The surface to consider lay across the helices of an HPr domain-containing protein from Anaeromassilibacillus sp. An172, and extended onto a neighbouring strand and loops. It mixed hydrophobic side chains with polar and charged ones, and the binder covering it was an antibody Fv.

Here is the target: MEVFKLYTRNIIIKNLDDAKSIVNIANKYKNLSIKISKDDYSIDAHSIMGVISMGVLNSEFSGAISLNVDGDVPEDFKKDIENYVVNESL

And here is the starting antibody: VH: QVQLQESGPGLVAPSQSLSITCTVSGFSRTSVGANWVRQPPGKGLEWLGMIRAGGITTYNSALKSRLSISKDNSKSQVFLKMNSLHTDDTARYYCARWDDSDNEYWGQGTTVTVSS VL: DIVLTQSPASLSASVGETVTITCRASGNVYDLLAWYQQKQGKSPQLLVYYDNRLADGVPSRFSGSGSGTQYSLKINSLQPDDFGSYYCQHFSGTFTFGGGTKLEIK

The predicted pose of the binder on its target:
Amino acid sequence: MEVFKLYTRNIIIKNLDDAKSIVNIANKYKNLSIKISKDDYSIDAHSIMGVISMGVLNSEFSGAISLNVDGDVPEDFKKDIENYVVNESL
Amino acid sequence: QVQLQESGPGLVAPSQSLSITCTVSGFSRTSVGANWVRQPPGKGLEWLGMIRAGGITTYNSALKSRLSISKDNSKSQVFLKMNSLHTDDTARYYCARWDDSDNEYWGQGTTVTVSS
Amino acid sequence: DIVLTQSPASLSASVGETVTITCRASGNVYDLLAWYQQKQGKSPQLLVYYDNRLADGVPSRFSGSGSGTQYSLKINSLQPDDFGSYYCQHFSGTFTFGGGTKLEIK
């Protein structure tokens, strides 16, 4: 019986260049199910218009968002997103 | 089948308020969002503003003082309100939305005439 | 808000010709720019967006180019169905449109 795996990191998107970079990274790994979520909604990280429409660049948008990937995640992916990850002590 | 449909008053007097509803169907059960765009007769497209799935709004700066965009997720509806109407507000009003596959959907639009 | 200036405002061309429409932004839009076709009496239809990607079902004779503040839409081998109005739109904050370009048959 397979166990569902979920790779989750908190990330921050500060500007348009960050948003484009996250979408470009996601599209490097087209076979991964990559979601970005906040509160009770989520969007596909492969979609540039989904990310832009989420409002991450609006001055009223606050804080980190959750990046979620179903299944095993290549080490290259982890390195690609590292600059966007928020290192928080919980 | 994804569909957006606008519903508005048709004819409105100057100085009154405009209310238009966009009904969104065929999308997932998640929160709704949409853009509002208008087109005066014989003229170009003008973006009015948007409400995102998370509820954050952004408005065209020139119209911001007269606009309010809101939504009701349970009814899959997005609302546009515009106050202090002028005859220059006569236009076809559209709602539009991007999905998570970078597809964009437009309603057919509803015509609003501002006239005494 | 960023202002998009399209040129020309109108253009006449024959079937089989190639045309180019331009869109100049008052500030950097970071490739977050789309092109739309609108036929008379119809809703706008997306043609090209972000980094010159074609929307689904759009023929490859449509292509976008540009970066920063300067963008173009090129239509190769015009077909009768291509006549109508064309608009650019950006997504780098607000989502404003250009003034439009009317493409007429010569």
């Amino acid at each position: 019986m397979e166990v569902f795996k979920l790779y989750t990191r908190n990330i921050i998107i500060k500007n348009l260049d960050d948003a484009k970079s996250i979408v470009n990274i996601a599209n490097k790994y087209k076979n991964l199910s990559i979601k970005i979520s906040k509160d009770d909604y989520s969007i596909d990280a492969h979609s540039i218009m989904g990310v832009i429409s989420m409002g991450v660049l609006n001055s009223e948008f606050s804080g980190a968002i959750s990046l979620n990937v179903d299944g095993d995640v290549p080490e290259d992916f982890k390195k690609d997103i590292e600059n966007y990850v928020v290192n928080e002590s919980l | 089948q994804v569909q957006l449909q606008e519903s508005g008053p048709g004819l409105v007097a100057p100085s009154q308020s405009l209310s238009i509803t966009c009904t969104v169907s065929g999308f997932s059960r998640t929160s709704v969002g949409a853009n509002w765009v208008r087109q005066p007769p014989g003229k170009g497209l003008e973006w009015l503003g948007m409400i995102r799935a998370g509820g954050i709004t952004t408005y065209n700066s020139a119209l911001k003082s007269r606009l309010s965009i809101s939504k009701d997720n349970s009814k899959s509806q997005v609302f546009l309100k515009m106050n202090s109407l002028h005859t220059d507000d006569t236009a076809r009003y559209y709602c539009a939305r991007w999905d998570d596959s970078d597809n964009e959907y437009w309603g057919q639009g509803t015509t609003v005439t501002v006239s005494s | 808000d960023i202002v998009l200036t399209q040129s020309p405002a109108s253009l006449s061309a024959s079937v089989g010709e190639t045309v180019t429409i331009t869109c100049r932004a008052s500030g950097n839009v970071y490739d977050l720019l789309a092109w739309y076709q609108q036929k008379q009496g119809k809703s706008p239809q997306l043609l090209v967006y972000y980094d010159n990607r074609l929307a689904d079902g759009v023929p490859s004779r449509f292509s976008g180019s540009g970066s920063g503040t300067q963008y173009s839409l090129k239509i190769n081998s015009l077909q009768p169905d291509d006549f109508g109005s064309y608009y650019c739109q950006h997504f780098s904050g607000t989502f404003t449109f250009g003034g439009g370009t009317k493409l007429e048959i010569k």

Nothing here was measured: every structure and every outcome was computed. Antibody residues carry HC for heavy chain or LC for light chain, and unlabelled residues belong to the target. Numbering runs sequentially along each chain. Each mutation was made on the best design so far and compared with it.

## Trial 1: HC Asp102

We begin in CDR-H3 with HC p.Asp102Asn, and predicted affinity fell sharply. The aspartate had rested against Ser47 and Met49, hydrogen bonding to Ser47 and to the Met49 backbone. With asparagine, no reliable bound arrangement emerged. The two side chains have nearly the same shape, which suggested that the negative charge, or having both oxygens available as acceptors, mattered.

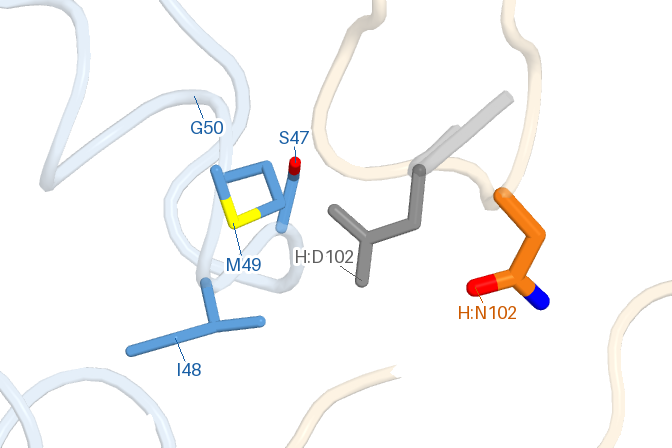
HC p.Asp102Asn is overlaid on the earlier pose, with the old side chain gray, the new one orange, and target residues Ser47 to Gly50 blue. Dashes in these pictures mark polar contacts in a single prediction; the text counts only contacts that most of the models share.

## Trial 2: LC Tyr30

With LC p.Tyr30Leu, in CDR-L1, the modelled interface improved. Leucine kept the tyrosine's contact with Leu16 and its backbone hydrogen bond to Lys20, and also touched Asp17. Perhaps the smaller side chain settled more easily against this helix.

Further away, HC Arg52 gained a salt bridge with Glu60 and a hydrogen bond to the Ile52 backbone, while HC Thr58 lost its bond to Asn58, so the benefit may not have been purely local. The leucine was carried forward.

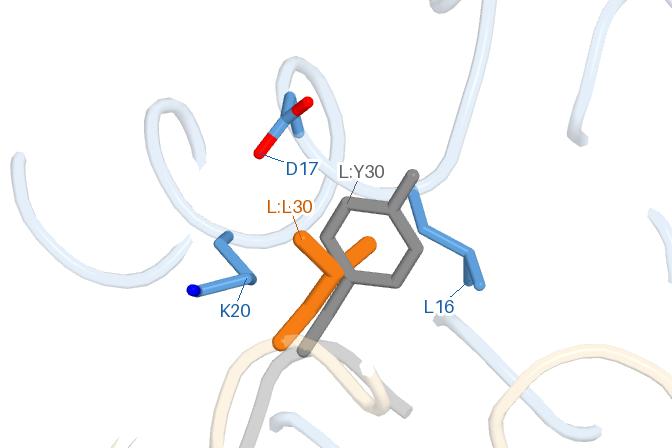
LC p.Tyr30Leu is shown beside Leu16, Asp17 and Lys20.

## Trial 3: LC Leu32

In the same loop, LC p.Leu32Phe ranked lower. Leucine had sat against a hydrophobic cluster of Leu16, Ile48 and Ile52, and phenylalanine extended that reach to Ala19 and Lys20. Although some contacts formed elsewhere, HC Arg52 lost its salt bridge with Glu60, and HC Asp100 its hydrogen bond to the Asp44 backbone. The ring may have been too bulky to fit without shifting the antibody.

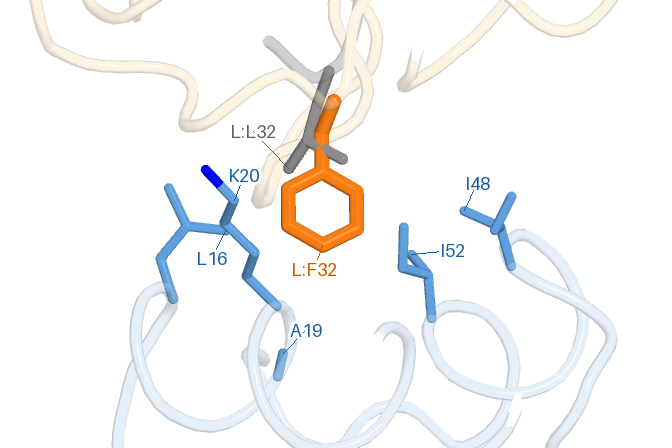
LC p.Leu32Phe is drawn with Leu16, Ala19, Lys20, Ile48 and Ile52.

## Trial 4: HC Ala53

The CDR-H2 mutation HC p.Ala53Val was predicted to boost binding. Alanine had touched only Tyr41, whereas valine reached Met54 as well. A modest addition of hydrocarbon plausibly filled spare room between these largely nonpolar side chains. The valine joined the best design so far.

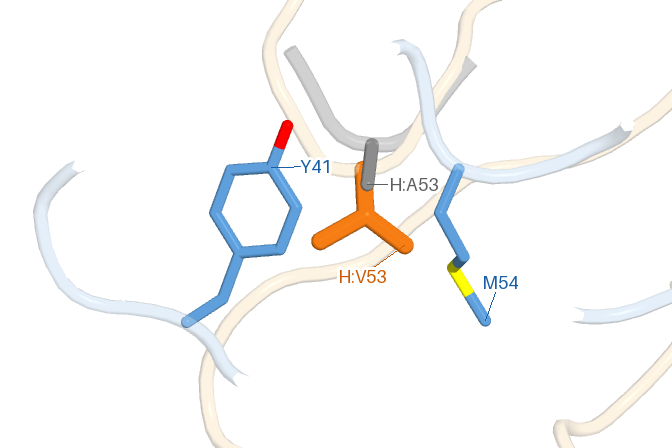
HC p.Ala53Val appears with Tyr41 and Met54.

## Trial 5: HC Arg52

Next door, HC p.Arg52Lys was expected to make a much weaker binder. Arginine had lain along Ser53, Met54 and Gly55 while pairing with Glu60. Lysine preserved the salt bridge and the Ser53 contact, and hydrogen bonded to the Ile52 backbone, but let go of Met54 and Gly55. So charge alone seemed insufficient: arginine's broad, flat guanidinium group probably covered this surface in a way lysine could not.

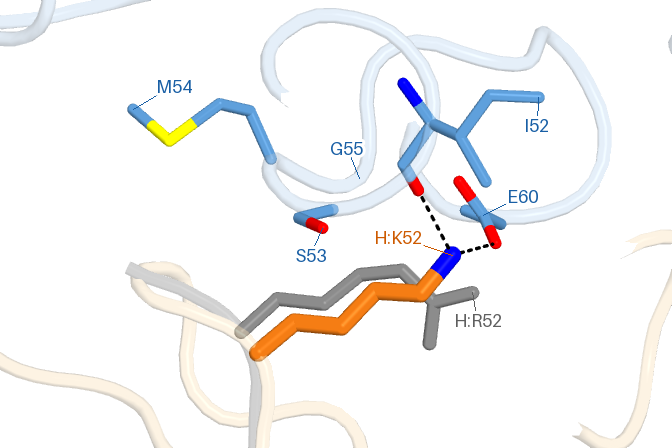
HC p.Arg52Lys is shown with Ile52, Ser53, Met54, Gly55 and Glu60.

## Trial 6: HC Ser101

Back in CDR-H3, HC p.Ser101Tyr left predicted affinity essentially unchanged. Serine had only grazed Ser47, and the much larger tyrosine merely brushed Ser47 and Asp44. The position apparently had room for a ring but offered it little to rest on, and serine stayed.

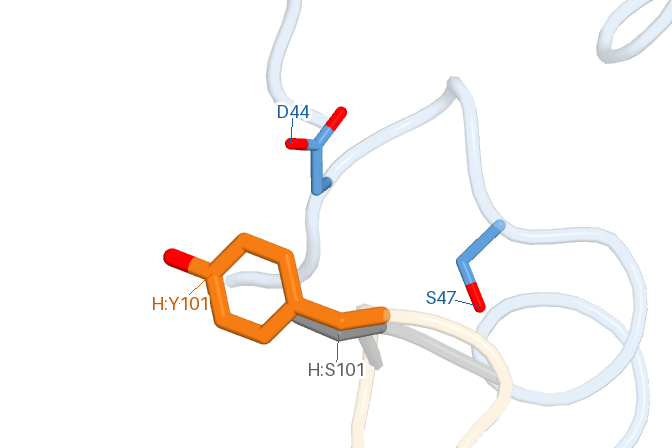
HC p.Ser101Tyr is drawn near Asp44 and Ser47.

## Trial 7: LC Phe91

Predicted affinity fell with LC p.Phe91Leu, in CDR-L3. Phenylalanine had spanned Met49 and Ile52, while leucine reached only Met49. A new hydrogen bond from HC Thr58 to Glu60 did not make up the difference. The shorter side chain probably left part of this hydrophobic patch uncovered.

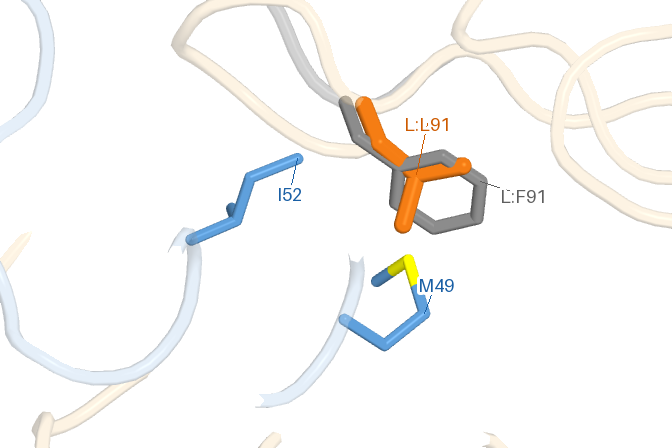
LC p.Phe91Leu appears beside Met49 and Ile52.

## Trial 8: HC Asp102

HC p.Asp102Tyr ranked far lower. In the best design so far, this CDR-H3 aspartate hydrogen bonded to Ser47 and to the backbone of Ile48 and Met49. The tyrosine variant could not be placed on the target with confidence.

Think about where those residues sit, at the start of a helix. Backbone NH groups there lack their usual partners and welcome a carboxylate. Such a capping role would explain why neither neutral asparagine nor bulky tyrosine could stand in.

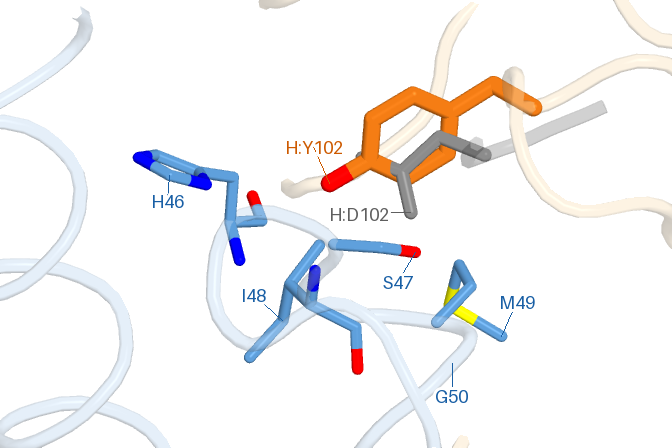
HC p.Asp102Tyr is superimposed on the earlier pose, with His46 through Gly50.

## Trial 9: HC Asp99

Also in CDR-H3, HC p.Asp99Tyr was predicted to diminish binding severely. The aspartate had made only glancing contact with Ser47, Met49 and Gly50, yet with tyrosine the predicted docking became uncertain. Those faint contacts did not explain so large an effect. The aspartate may have helped shape the loop, or the ring may have lacked room.

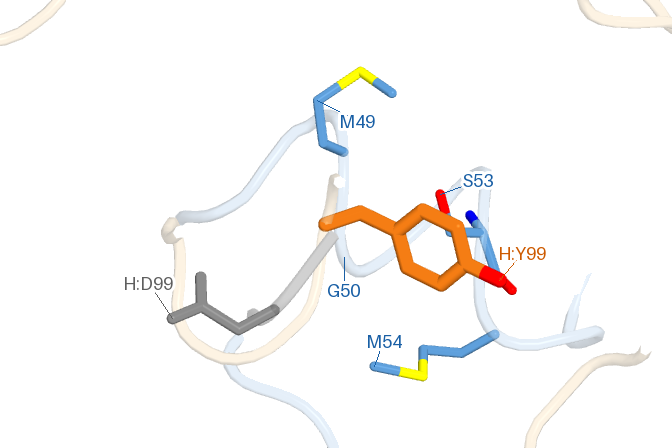
HC p.Asp99Tyr is laid over the earlier pose, alongside Met49, Gly50, Ser53 and Met54.

## Trial 10: HC Asp102

What about keeping the charge and changing the length? With HC p.Asp102Glu, the modelled interface deteriorated badly. Glutamate still hydrogen bonded to Ser47 and the backbone of Ile48 and Met49. However, the close fit against Met49 and the main-chain bond to Ser47 disappeared, as did the bond from HC Asp100 to Asp44.

The extra methylene probably pushed the loop out of position. Taken together, the substitutions here suggested that the site needed both aspartate's charge and its short reach.

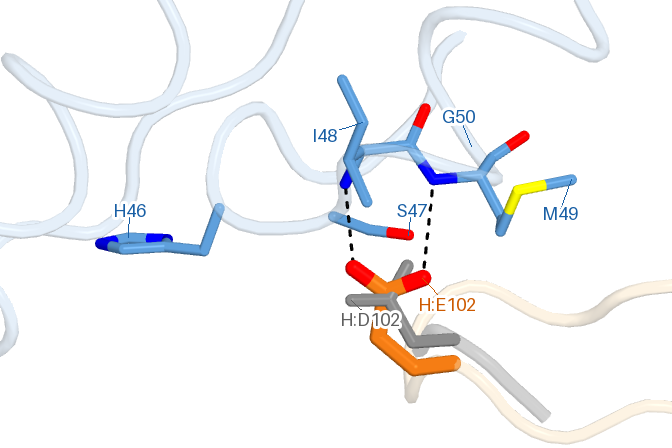
HC p.Asp102Glu is shown with His46, Ser47, Ile48, Met49 and Gly50.

## Trial 11: LC Tyr50

In CDR-L2, LC p.Tyr50His was expected to give a weaker binder. Tyrosine had leaned on both Lys20 and Ile48, but histidine retained only Ile48, although LC Phe95 picked up Met49. The smaller, more polar ring seemed less able to cover the hydrocarbon stem of the lysine.

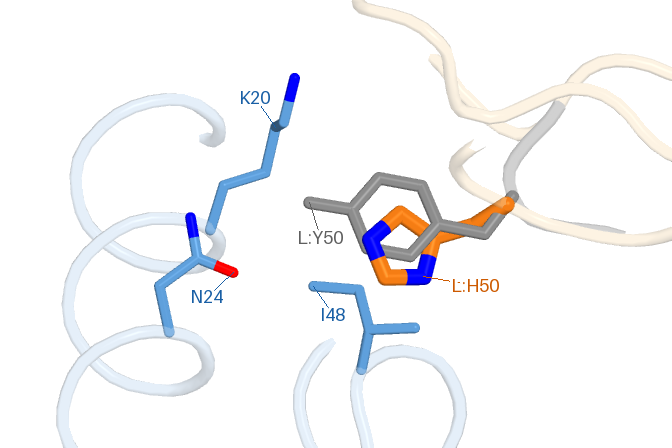
LC p.Tyr50His is drawn with Lys20, Asn24 and Ile48.

## Trial 12: HC Trp98

HC p.Trp98Tyr, near the base of CDR-H3, lowered predicted affinity. Both aromatic side chains touched Met49, and the only contact lost was a distant one, between HC Ile56 and Glu60. That left the cause unclear, though tryptophan's wider ring system may have enclosed the methionine more fully.

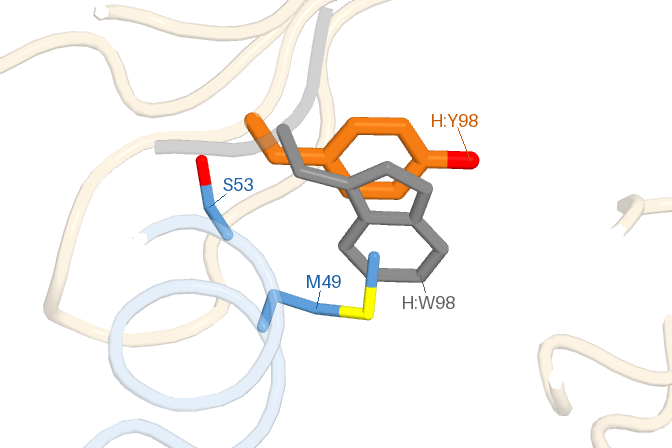
HC p.Trp98Tyr appears with Met49 and Ser53.

## Trial 13: HC Ile56

The design carrying HC p.Ile56Arg, in CDR-H2, ranked about level with the best design so far. Isoleucine had touched Gly55 and Glu60. Arginine kept Glu60, gave up Gly55 and hydrogen bonded to the Ser59 backbone, which looked like an even trade. Notice that placing a positive charge beside a glutamate did not produce a salt bridge. Isoleucine was retained.

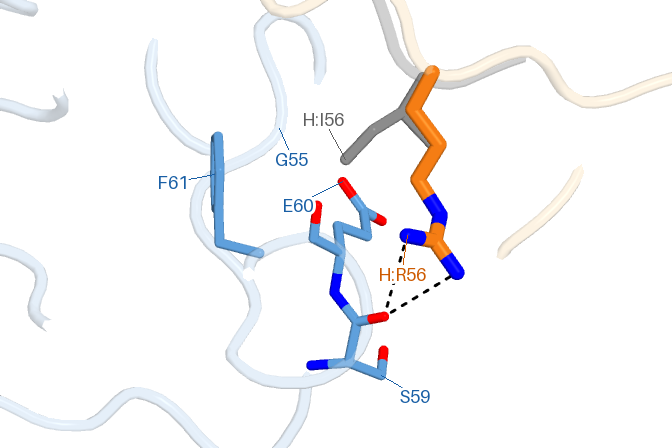
HC p.Ile56Arg is shown near Gly55, Ser59, Glu60 and Phe61.

## Trial 14: HC Thr30

Predicted affinity rose with HC p.Thr30Ile, in CDR-H1. Neither threonine nor isoleucine made lasting contact with the target, so the contacts offered no explanation. An indirect effect on the loop's shape was possible, but that remained a guess. The isoleucine was carried forward.

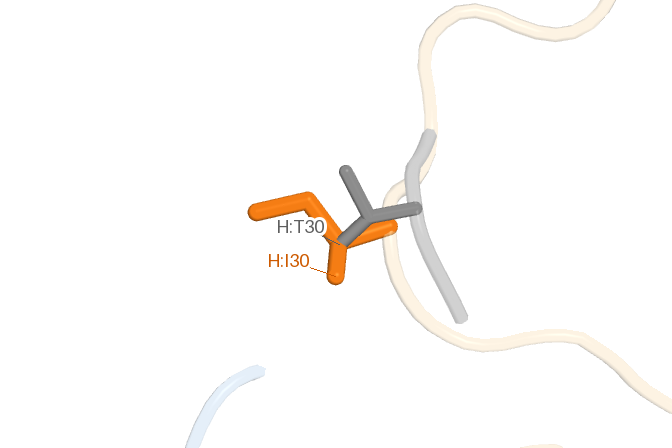
HC p.Thr30Ile is shown with no target residue near enough to draw.

## Trial 15: HC Gly54

The modelled interface deteriorated with HC p.Gly54Arg, in CDR-H2. Glycine had scarcely reached Tyr41 and Met54. Arginine lay against both, touched Lys38, formed a salt bridge with Asp39 and hydrogen bonded to the Met54 backbone. Other contacts appeared too, while LC Phe95 lost Ser53.

Why would a richer set of contacts fare worse? They alone could not tell us. Glycine permits backbone angles that other residues resist, and immobilising a long arginine has a cost, so either might have outweighed the gains.

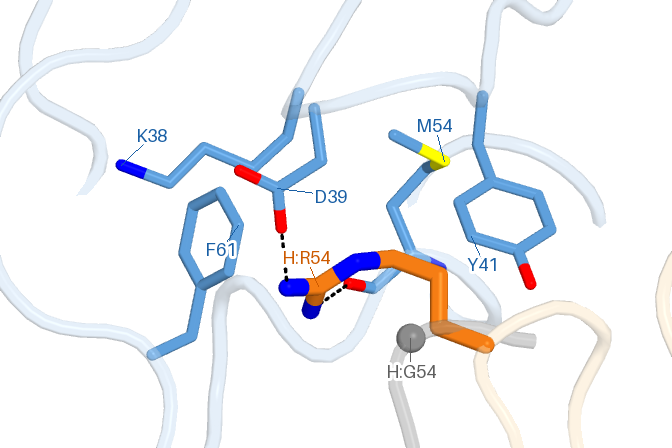
HC p.Gly54Arg is drawn among Lys38, Asp39, Tyr41, Met54 and Phe61.

## Trial 16: LC Phe91

LC p.Phe91Tyr was predicted to diminish binding greatly. The CDR-L3 ring still touched Met49 and Ile52, while LC Tyr50 gained a hydrogen bond to Asn24 and LC Phe95 lost Ser53. The added hydroxyl may have been crowded, or buried without a partner. Alongside the leucine result, this pointed to a site suited to a full-sized but entirely nonpolar ring.

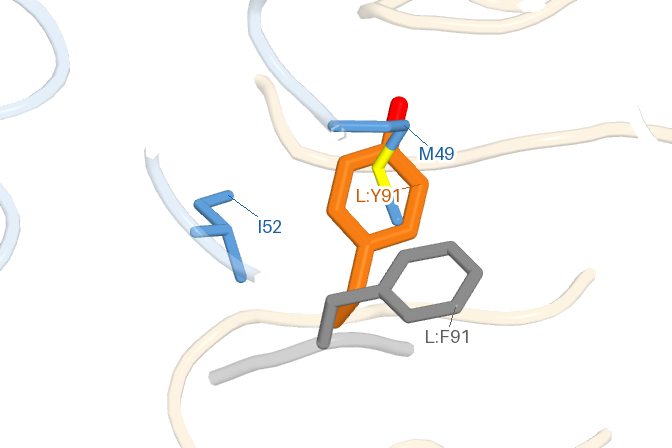
LC p.Phe91Tyr appears against Met49 and Ile52.

## Trial 17: LC Leu32

LC p.Leu32Phe, now in a design containing HC Val53 and HC Ile30, ranked lower. The ring added Lys20 to leucine's contacts with Leu16, Ile48 and Ile52, and LC Phe95 came away from Ser53. The distant losses differed from those in trial 3, making excess bulk in CDR-L1 the more plausible common cause.

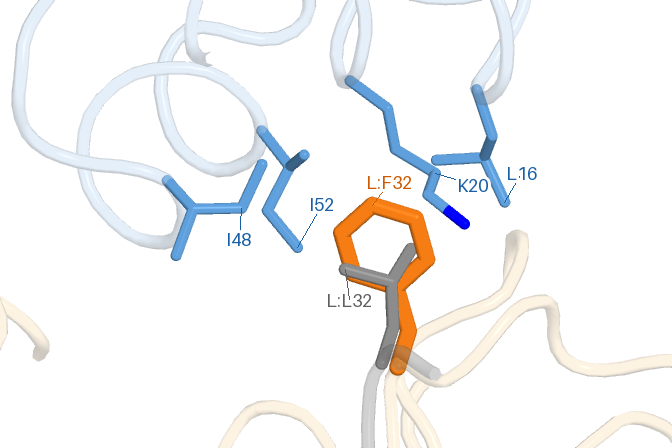
LC p.Leu32Phe is shown with Leu16, Lys20, Ile48 and Ile52.

## Trial 18: HC Asp100

With HC p.Asp100Asn, in CDR-H3, predicted affinity fell steeply. Aspartate had rested on Ile43, Asp44 and Met54 and hydrogen bonded to the Asp44 backbone. Asparagine kept only Ile43 of these, bonding instead to the Ser42 backbone and, through its own main chain, to Ser47. Replacing an acceptor oxygen with a donor group apparently changed how the loop met the strand.

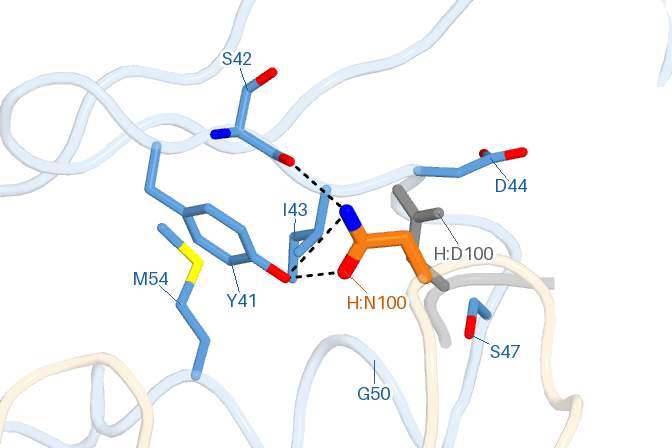
HC p.Asp100Asn is drawn with Tyr41 through Asp44, Ser47, Gly50 and Met54.

## What the predictions favored

The best design overall combined LC p.Tyr30Leu, HC p.Ala53Val and HC p.Thr30Ile. It ranked far higher than the starting antibody, and its interface was modelled with confidence.

Here is its sequence: VH: QVQLQESGPGLVAPSQSLSITCTVSGFSRISVGANWVRQPPGKGLEWLGMIRVGGITTYNSALKSRLSISKDNSKSQVFLKMNSLHTDDTARYYCARWDDSDNEYWGQGTTVTVSS VL: DIVLTQSPASLSASVGETVTITCRASGNVLDLLAWYQQKQGKSPQLLVYYDNRLADGVPSRFSGSGSGTQYSLKINSLQPDDFGSYYCQHFSGTFTFGGGTKLEIK

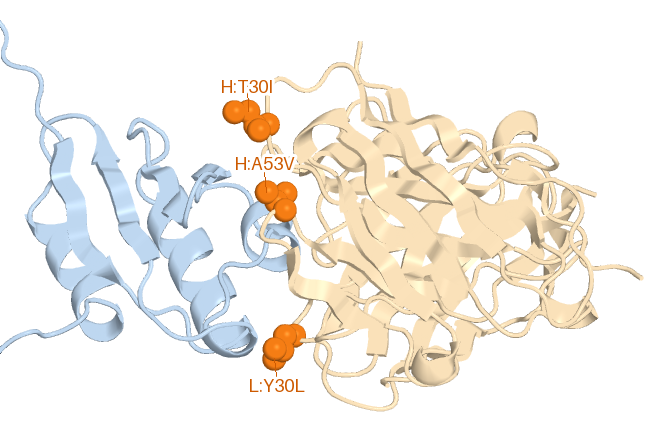
The whole final complex is shown with the target pale blue, the antibody pale orange, and side chains that differ from the start as orange spheres.

So what did this target want? Above all, the predictions favored aspartates in CDR-H3: HC Asp102 at the helix start around Ser47 to Met49, and HC Asp100 against the Asp44 backbone. Even close chemical relatives fared poorly. They also favored keeping HC Asp99 over a bulky ring, and HC Arg52 for both covering Ser53 to Gly55 and pairing with Glu60.

On the hydrophobic face, they favored side chains of just the right size: LC Phe91 and HC Trp98 on Met49, LC Leu32 against Leu16, Ile48 and Ile52, and LC Tyr50 across Ile48 and Lys20. That lysine also paired with LC Asp31, which went untested. Moderate aliphatic residues were preferred at LC 30, HC 53 and, for unclear reasons, HC 30, while HC 56 and HC 101 tolerated the changes tried.

The predictions argued against extra bulk at LC 32, arginine at HC 54, a hydroxyl at LC 91, and smaller replacements for the aromatic side chains at LC 50, LC 91 and HC 98. They favored precise fit and well-placed carboxylates over simply touching more of the target.